Engineer: The target is histone acetyltransferase HPA2 and related acetyltransferase.

Target sequence: MSTYYFVAASERFLTHTDRLEEVFQERLYNYSRAGKPIDFWLVKNPKFLQLDTFQLMISAIPSPTASIISTDEKFIEFLKLRLEFVVKGTFESKNSNSHAILTSIE

Starting minibinder: SSYDEMMMENIVIYLQQEIDKGPGADIDMIEDQLEILKVLAEKTGSKEFLEKYEELKRRAEELKREVEELERRQ

Here is the predicted structure of the unmutated complex.
């Protein structure tokens, strides 16, 4: 059982904000220099948001939705502070492998 | 999308660096990142990244066999 952290907003907002693109570019550059494995993902229409526990949260988000998901809580907290109009949350998964999350939450 | 491409480029870099460590490499993480690369490359239809995936997968399999052989020789 692994905890995942996320922010969510409309797909349009997340894919058309220069601020997020700059954050991704800088973070990935630092990862490549440090030899770090990827531990964050931009996912469109994530299946986990369809759970009843998230329905109220996403009711205020224009469809279609998208999410940035990570095992790094601090990164998600940073995104919450830096991005306007995102909501933040967590979910648990039985899979501990990050690739299983990408394939099952799509 | 540009996000998927940026992610795949980084995964390839990680895999090259980690596999090059040899027997000290984190095999479980290599396998995890390989599967992410495969999913993204298939999703985007990228022949280039699918070819990189296959090359890196072969290298990772060779490394895993080397590690397993070393563990048997104690």
């Amino acid at each position: 059982m692994s905890t995942y952290y996320f922010v969510a907003a409309s797909e349009r907002f997340l894919t058309h904000t220069d601020r997020l693109e700059e954050v991704f570019q800088e973070r990935l550059y630092n990862y490549s220099r440090a030899g770090k494995p990827i531990d964050f993902w931009l996912v469109k229409n994530p299946k986990f948001l369809q759970l009843d526990t998230f329905q109220l949260m996403i009711s205020a988000i224009p469809s279609p939705t998208a999410s940035i998901i990570s095992t790094d809580e601090k990164f998600i907290e940073f995104l919450k502070l830096r991005l306007e109009f995102v909501v933040k949350g967590t979910f648990e998964s039985k899979n501990s492998n990050s690739h299983a999350i990408l394939t099952s939450i799509e | 999308s540009s996000y998927d491409e940026m992610m795949m480029e980084n995964i390839v870099i990680y895999l090259q660096q980690e596999i090059d460590k040899g027997p000290g490499a984190d095999i479980d993480m290599i396998e995890d990142q390989l599967e992410i690369l495969k999913v993204l490359a298939e999703k985007t239809g990228s022949k280039e990244f699918l070819e990189k995936y296959e090359e890196l997968k072969r290298r990772a399999e060779e490394l895993k066999r080397e590690v397993e052989e070393l563990e048997r020789r104690q």

Analyst: The structures and outcomes here are all computed predictions, not measurements.

Engineer: What do Y3V and Y14S do in the binder's first helix?

Analyst: They score far below the starting design, which remains our baseline. Tyr3 packs against the target's Leu20, Glu21, Phe24 and Leu42, while valine reaches only Phe24 and Leu42. Ser14 hardly meets the target's Gly35–Pro37 loop, where Tyr14 rests. Both side chains may be too small.

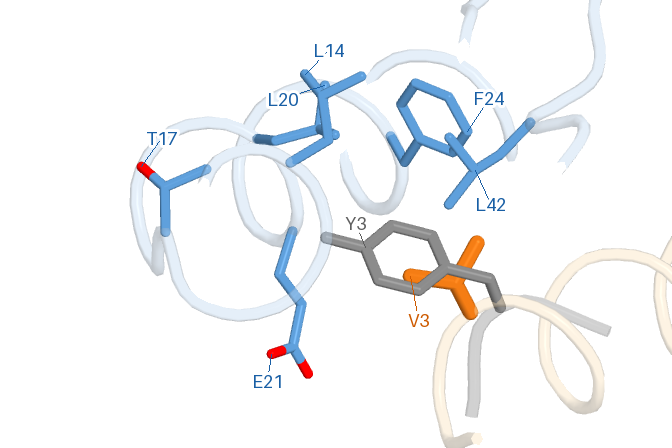
Y3V near target Leu20, Glu21, Phe24 and Leu42, with the old side chain gray, the new one orange and target residues blue. Dashes in these pictures mark polar contacts in a single prediction; the text goes by what most predictions agree on, which may be fewer bonds.

Engineer: And Y3I with N10A?

Analyst: This pair is predicted to boost binding and becomes the baseline. Ile3 keeps tyrosine's packing partners, though not its hydrogen bond to the target's Glu21 backbone, and binder Ser2 gains a bond to Glu21. Ala10 may suit the target's nonpolar Leu28 better than asparagine does, but neither replacement is tested alone.

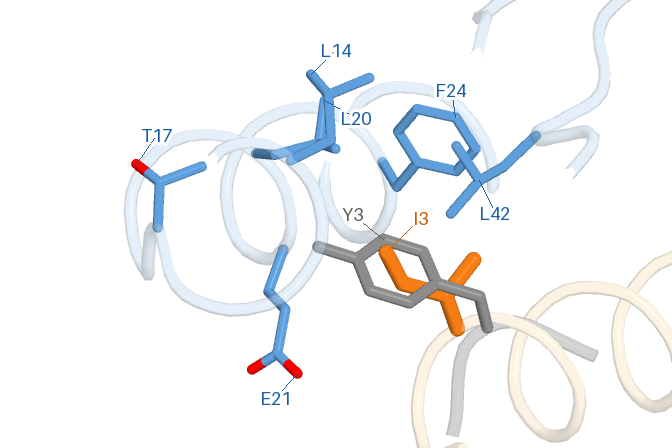
Y3I beside target Leu20, Glu21, Phe24 and Leu42.

Engineer: How about I11K and E35L?

Analyst: They score well below the baseline. Ile11 packs on the target's Ile38, which lysine only grazes, and a charge plausibly fits that greasy spot poorly. In the second helix, position 35 trades the target's His99 for Leu102.

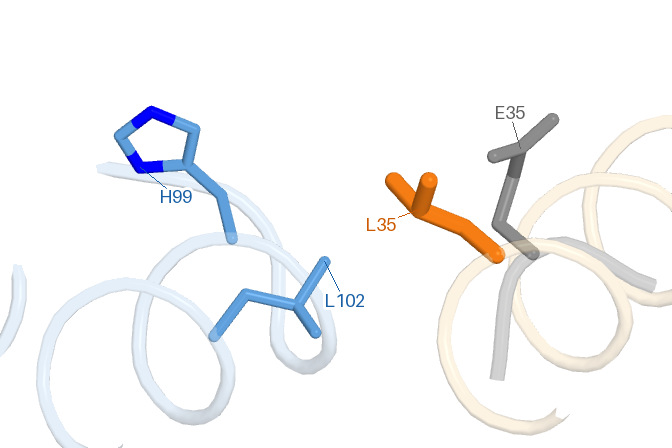
E35L with target His99 and Leu102.

Engineer: What comes of M29F, Q33M and E35Y?

Analyst: Predicted binding diminishes sharply, and the pose is too uncertain to read contacts from. In the baseline, Met29 and Gln33 lie against the target's Pro37, and Gln33 hydrogen-bonds to its Ile38 backbone. Methionine's side chain cannot match that bond, which may contribute.

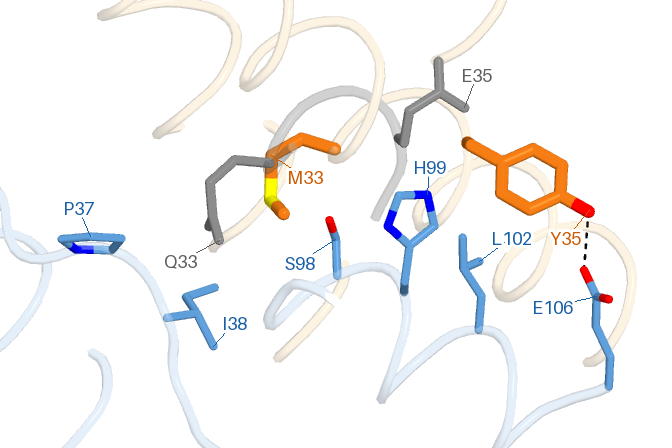
E35Y and Q33M near target Pro37, Ile38 and His99.

Engineer: Take M6L, Y14E and D32Y.

Analyst: That round lands far below the baseline. Leu6 still meets the target's Gln25, but Glu14 gives up Gly35 and Lys36 while bonding to the Ile38 backbone. Tyr32 packs on the target's Trp41 and His99 without aspartate's hydrogen bonds to Ser98 and His99. Either loss could matter.

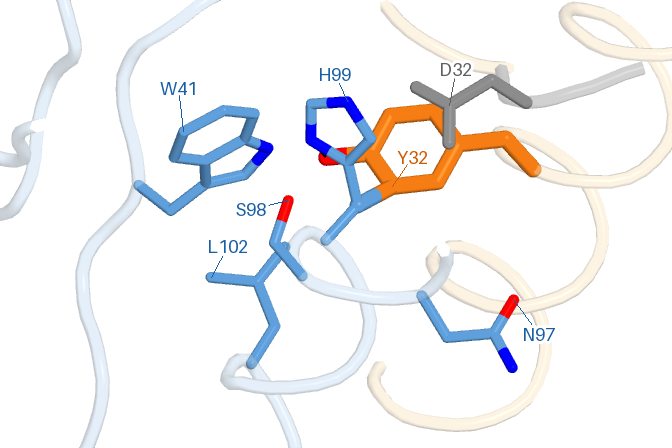
D32Y among target Trp41, Ser98 and His99.

Engineer: What about I11M and I36E?

Analyst: The score is about level, so the baseline stays. Met11 keeps the contact with target Ile38. Glu36 retains isoleucine's packing on the target's Ser98, His99 and Leu102 and adds hydrogen bonds to Trp41 and Ser98. Those may offset the cost of bringing a charge into the interface.

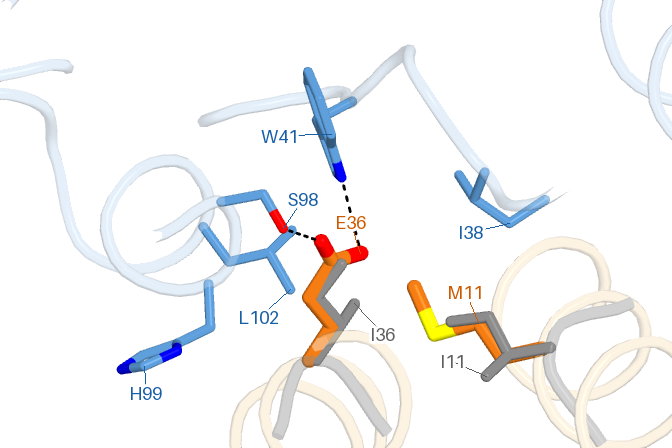
I36E and I11M with target Ile38, Trp41 and Ser98.

Engineer: And S2R plus Y14L?

Analyst: They are predicted to diminish binding greatly. Arg2 touches the target's Glu21 but lacks serine's hydrogen bond. Leu14 shifts from the target's Pro37 to Ile38, suggesting that a nonpolar side chain may not be enough to replace a flat ring against proline.

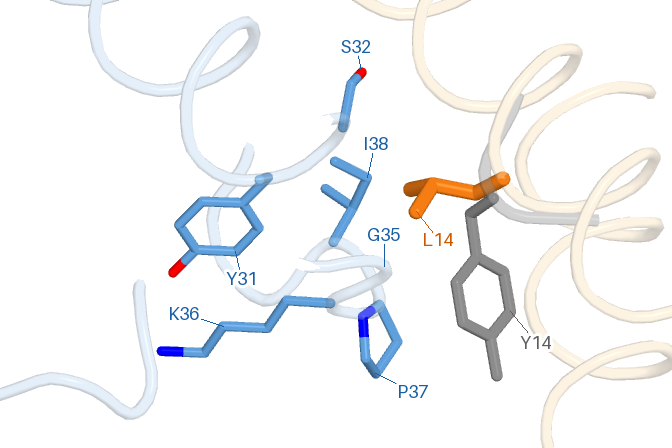
Y14L by target Gly35, Lys36, Pro37 and Ile38.

Engineer: Where do M6H and D32S land?

Analyst: Roughly even with the baseline, and they are not kept. Position 6 moves from the target's Gln25 to Leu28, and Ser32 only brushes target Ser98. Aspartate's hydrogen bonds therefore look dispensable, at least in this pairing.

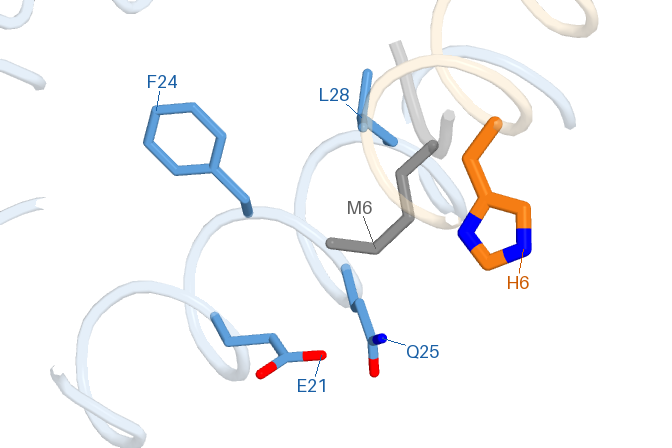
M6H near target Phe24, Gln25 and Leu28.

Engineer: How do I3P, Q33N and E35D fare?

Analyst: Far below the baseline. Pro3 loses the target's Leu20 and Glu21, the shorter Asn33 misses the Ile38 backbone bond, and Asp35 leaves His99. A new salt bridge from binder Asp4 to target Lys44 apparently cannot make up for the lost reach.

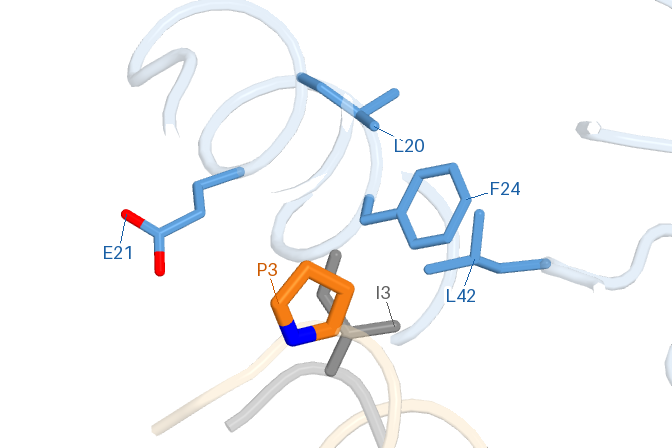
I3P with target Leu20, Glu21, Phe24 and Leu42.

Engineer: What happens with I3Y, I11F and E35Q?

Analyst: They score above the baseline and all carry forward. Tyr3 restores the hydrogen bond to the target's Glu21 backbone, Phe11 stays on Ile38, and Gln35 moves from His99 to Ser98. Binder Met6 and Ala10 also gain nonpolar contacts, so the benefit may be shared.

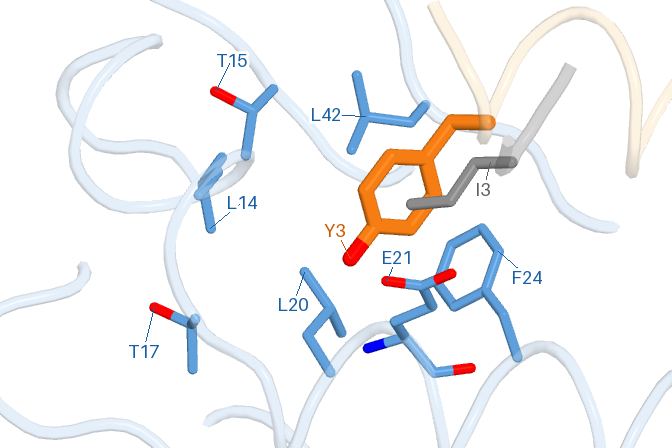
I3Y beside target Leu20, Glu21, Phe24 and Leu42.

Engineer: And Q35E with I36Y?

Analyst: Predicted binding is essentially unchanged, so the baseline holds. Glu35 returns to the target's His99. Ile36 now sits against the target's Asn97, Ser98 and Ile101, whereas tyrosine spans Trp41, Ser98, His99 and Leu102. It hydrogen-bonds to Ser98, but binder Asp32 loses its bond to that residue's backbone, perhaps an even trade.

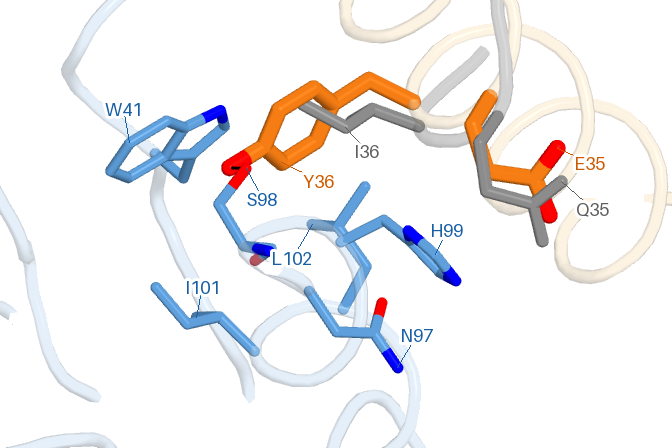
I36Y and Q35E near target Trp41, Ser98, His99 and Leu102.

Engineer: What do S1D and Y3D do?

Analyst: They score far below the baseline, with no reliable pose. Ser1 hardly reaches the target's Lys44, so position 3 is the likelier cause. Aspartate would put a short, charged group by the target's nonpolar Leu20, Phe24 and Leu42, and near its acidic Glu21.

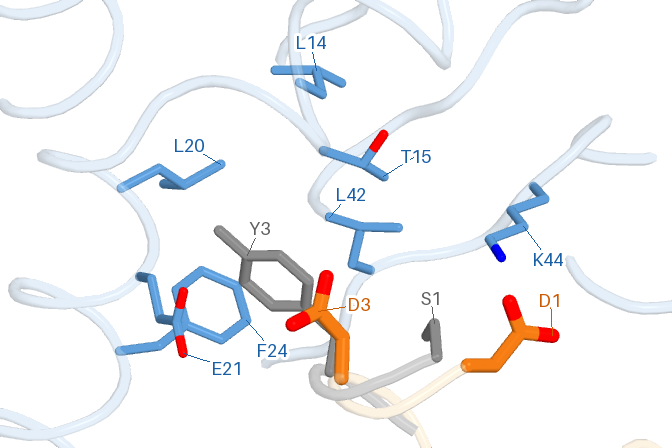
Y3D and S1D, laid onto the earlier design's pose, near target Glu21, Phe24 and Lys44.

Engineer: How about Y14F and Q33R?

Analyst: A large drop in binding is predicted. Phe14 keeps tyrosine's contacts with the target loop, and Arg33 keeps the bond to the Ile38 backbone while losing glutamine's packing on Pro37 and Ile38. That packing or the missing hydroxyl may matter, but the contacts don't fully explain the drop.

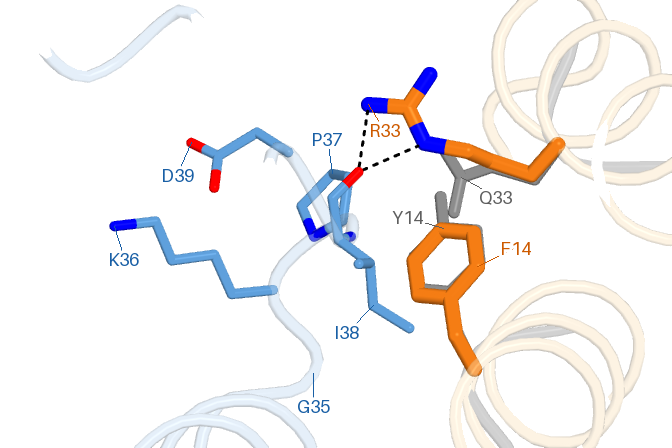
Y14F and Q33R along target Gly35, Lys36, Pro37 and Ile38.

Engineer: And Y3F with Q33M?

Analyst: These fall far below the baseline. Phe3 packs like tyrosine but lacks the bond to the target's Glu21 backbone. Met33 loses its packing on target Pro37 and the Ile38 backbone bond. Since isoleucine manages at position 3 without a hydrogen bond, Q33M is the stronger suspect.

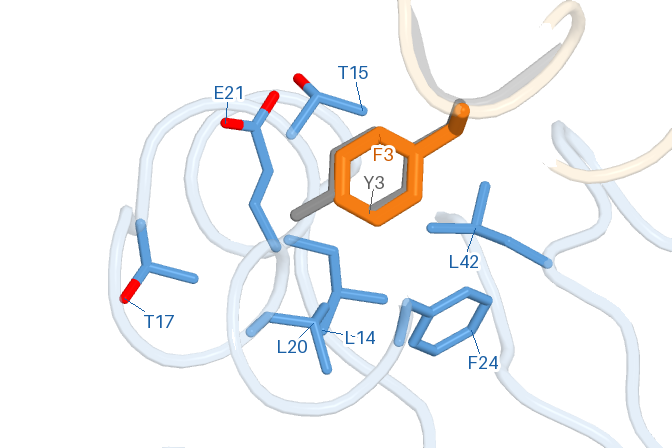
Y3F with target Leu20, Glu21, Phe24 and Leu42.

Engineer: What follows from F11L and Y14E?

Analyst: They are expected to diminish binding heavily. Leu11 holds the target's Ile38 and adds Trp41. Glu14 again bonds to the Ile38 backbone but abandons Gly35 and Lys36, so that bond seems a poor exchange for the ring's coverage.

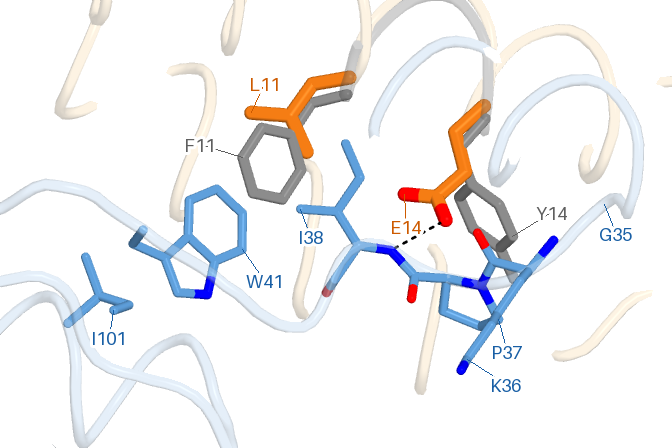
Y14E and F11L near target Lys36, Pro37, Ile38 and Trp41.

Engineer: What about F11I and I36Y?

Analyst: The pair scores above the baseline and replaces it. Ile11 still meets the target's Ile38. Position 36 leaves the target's Asn97 and Ile101, and its ring packs on Ile38, Trp41, Ser98 and Leu102, with a hydrogen bond to the Phe40 backbone. Binder Tyr3 also gains contacts with target Thr15 and Thr17. The earlier round with I36Y brings no gain, so its value may depend on positions 11 and 35.

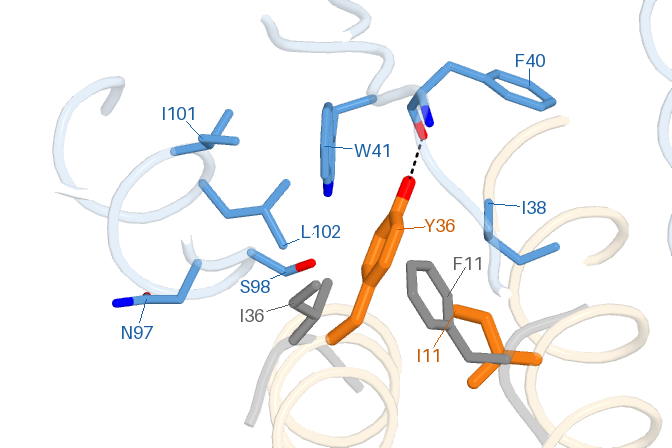
I36Y and F11I among target Ile38, Phe40, Trp41 and Leu102.

Engineer: And M6E with D32E?

Analyst: They score far below the baseline, and no dependable pose emerges. Met6 packs on the target's Phe24 and Gln25, where a charge may be unwelcome. Glutamate at 32 could also be too long for aspartate's bonds to target Ser98.

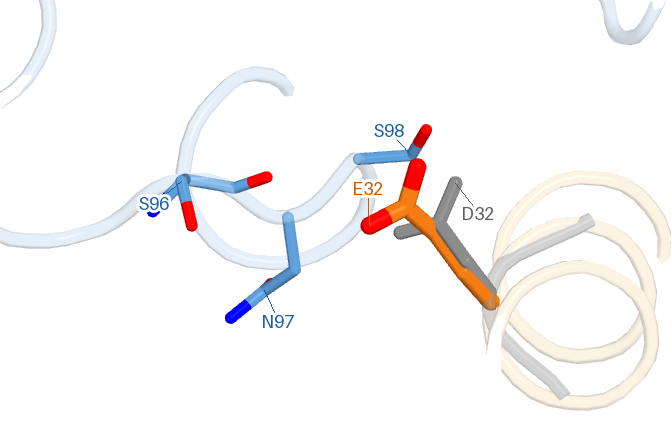
D32E, laid onto the earlier design's pose, by target Ser96, Asn97 and Ser98.

Engineer: Which design is best overall?

Analyst: The one from the F11I and I36Y round. It differs from the start by N10A, E35Q and I36Y, scores far above it, and has a confidently predicted interface.

Final sequence: SSYDEMMMEAIVIYLQQEIDKGPGADIDMIEDQLQYLKVLAEKTGSKEFLEKYEELKRRAEELKREVEELERRQ

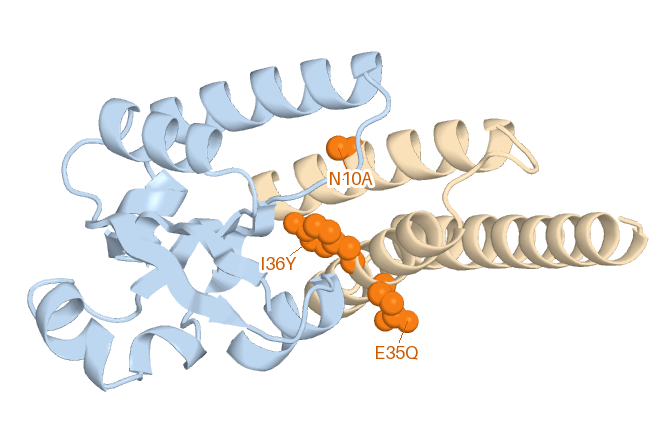
The whole final complex, with the target pale blue, the binder pale orange and side chains that differ from the start as orange spheres.

Engineer: What does this target want from a binder?

Analyst: In the first helix, the predictions favor tyrosine or isoleucine at position 3, covering the target's Leu20, Phe24 and Leu42. Met6, Met7 and a small Ala10 line the target's Phe24–Leu28 surface. Position 11 suits a nonpolar side chain against target Ile38, and Tyr14 covers the loop just before it.

In the second helix, they favor Gln33, which both packs on the target's Pro37 and bonds to its Ile38 backbone. Tyr36, alongside Ile11 and Gln35, joins nonpolar packing around target Trp41 with a bond to the Phe40 backbone.

They argue against valine, proline or aspartate at 3, a charge at 6 or 11, and replacing Tyr14 or Gln33. Each comes with a large predicted loss, though always alongside other replacements.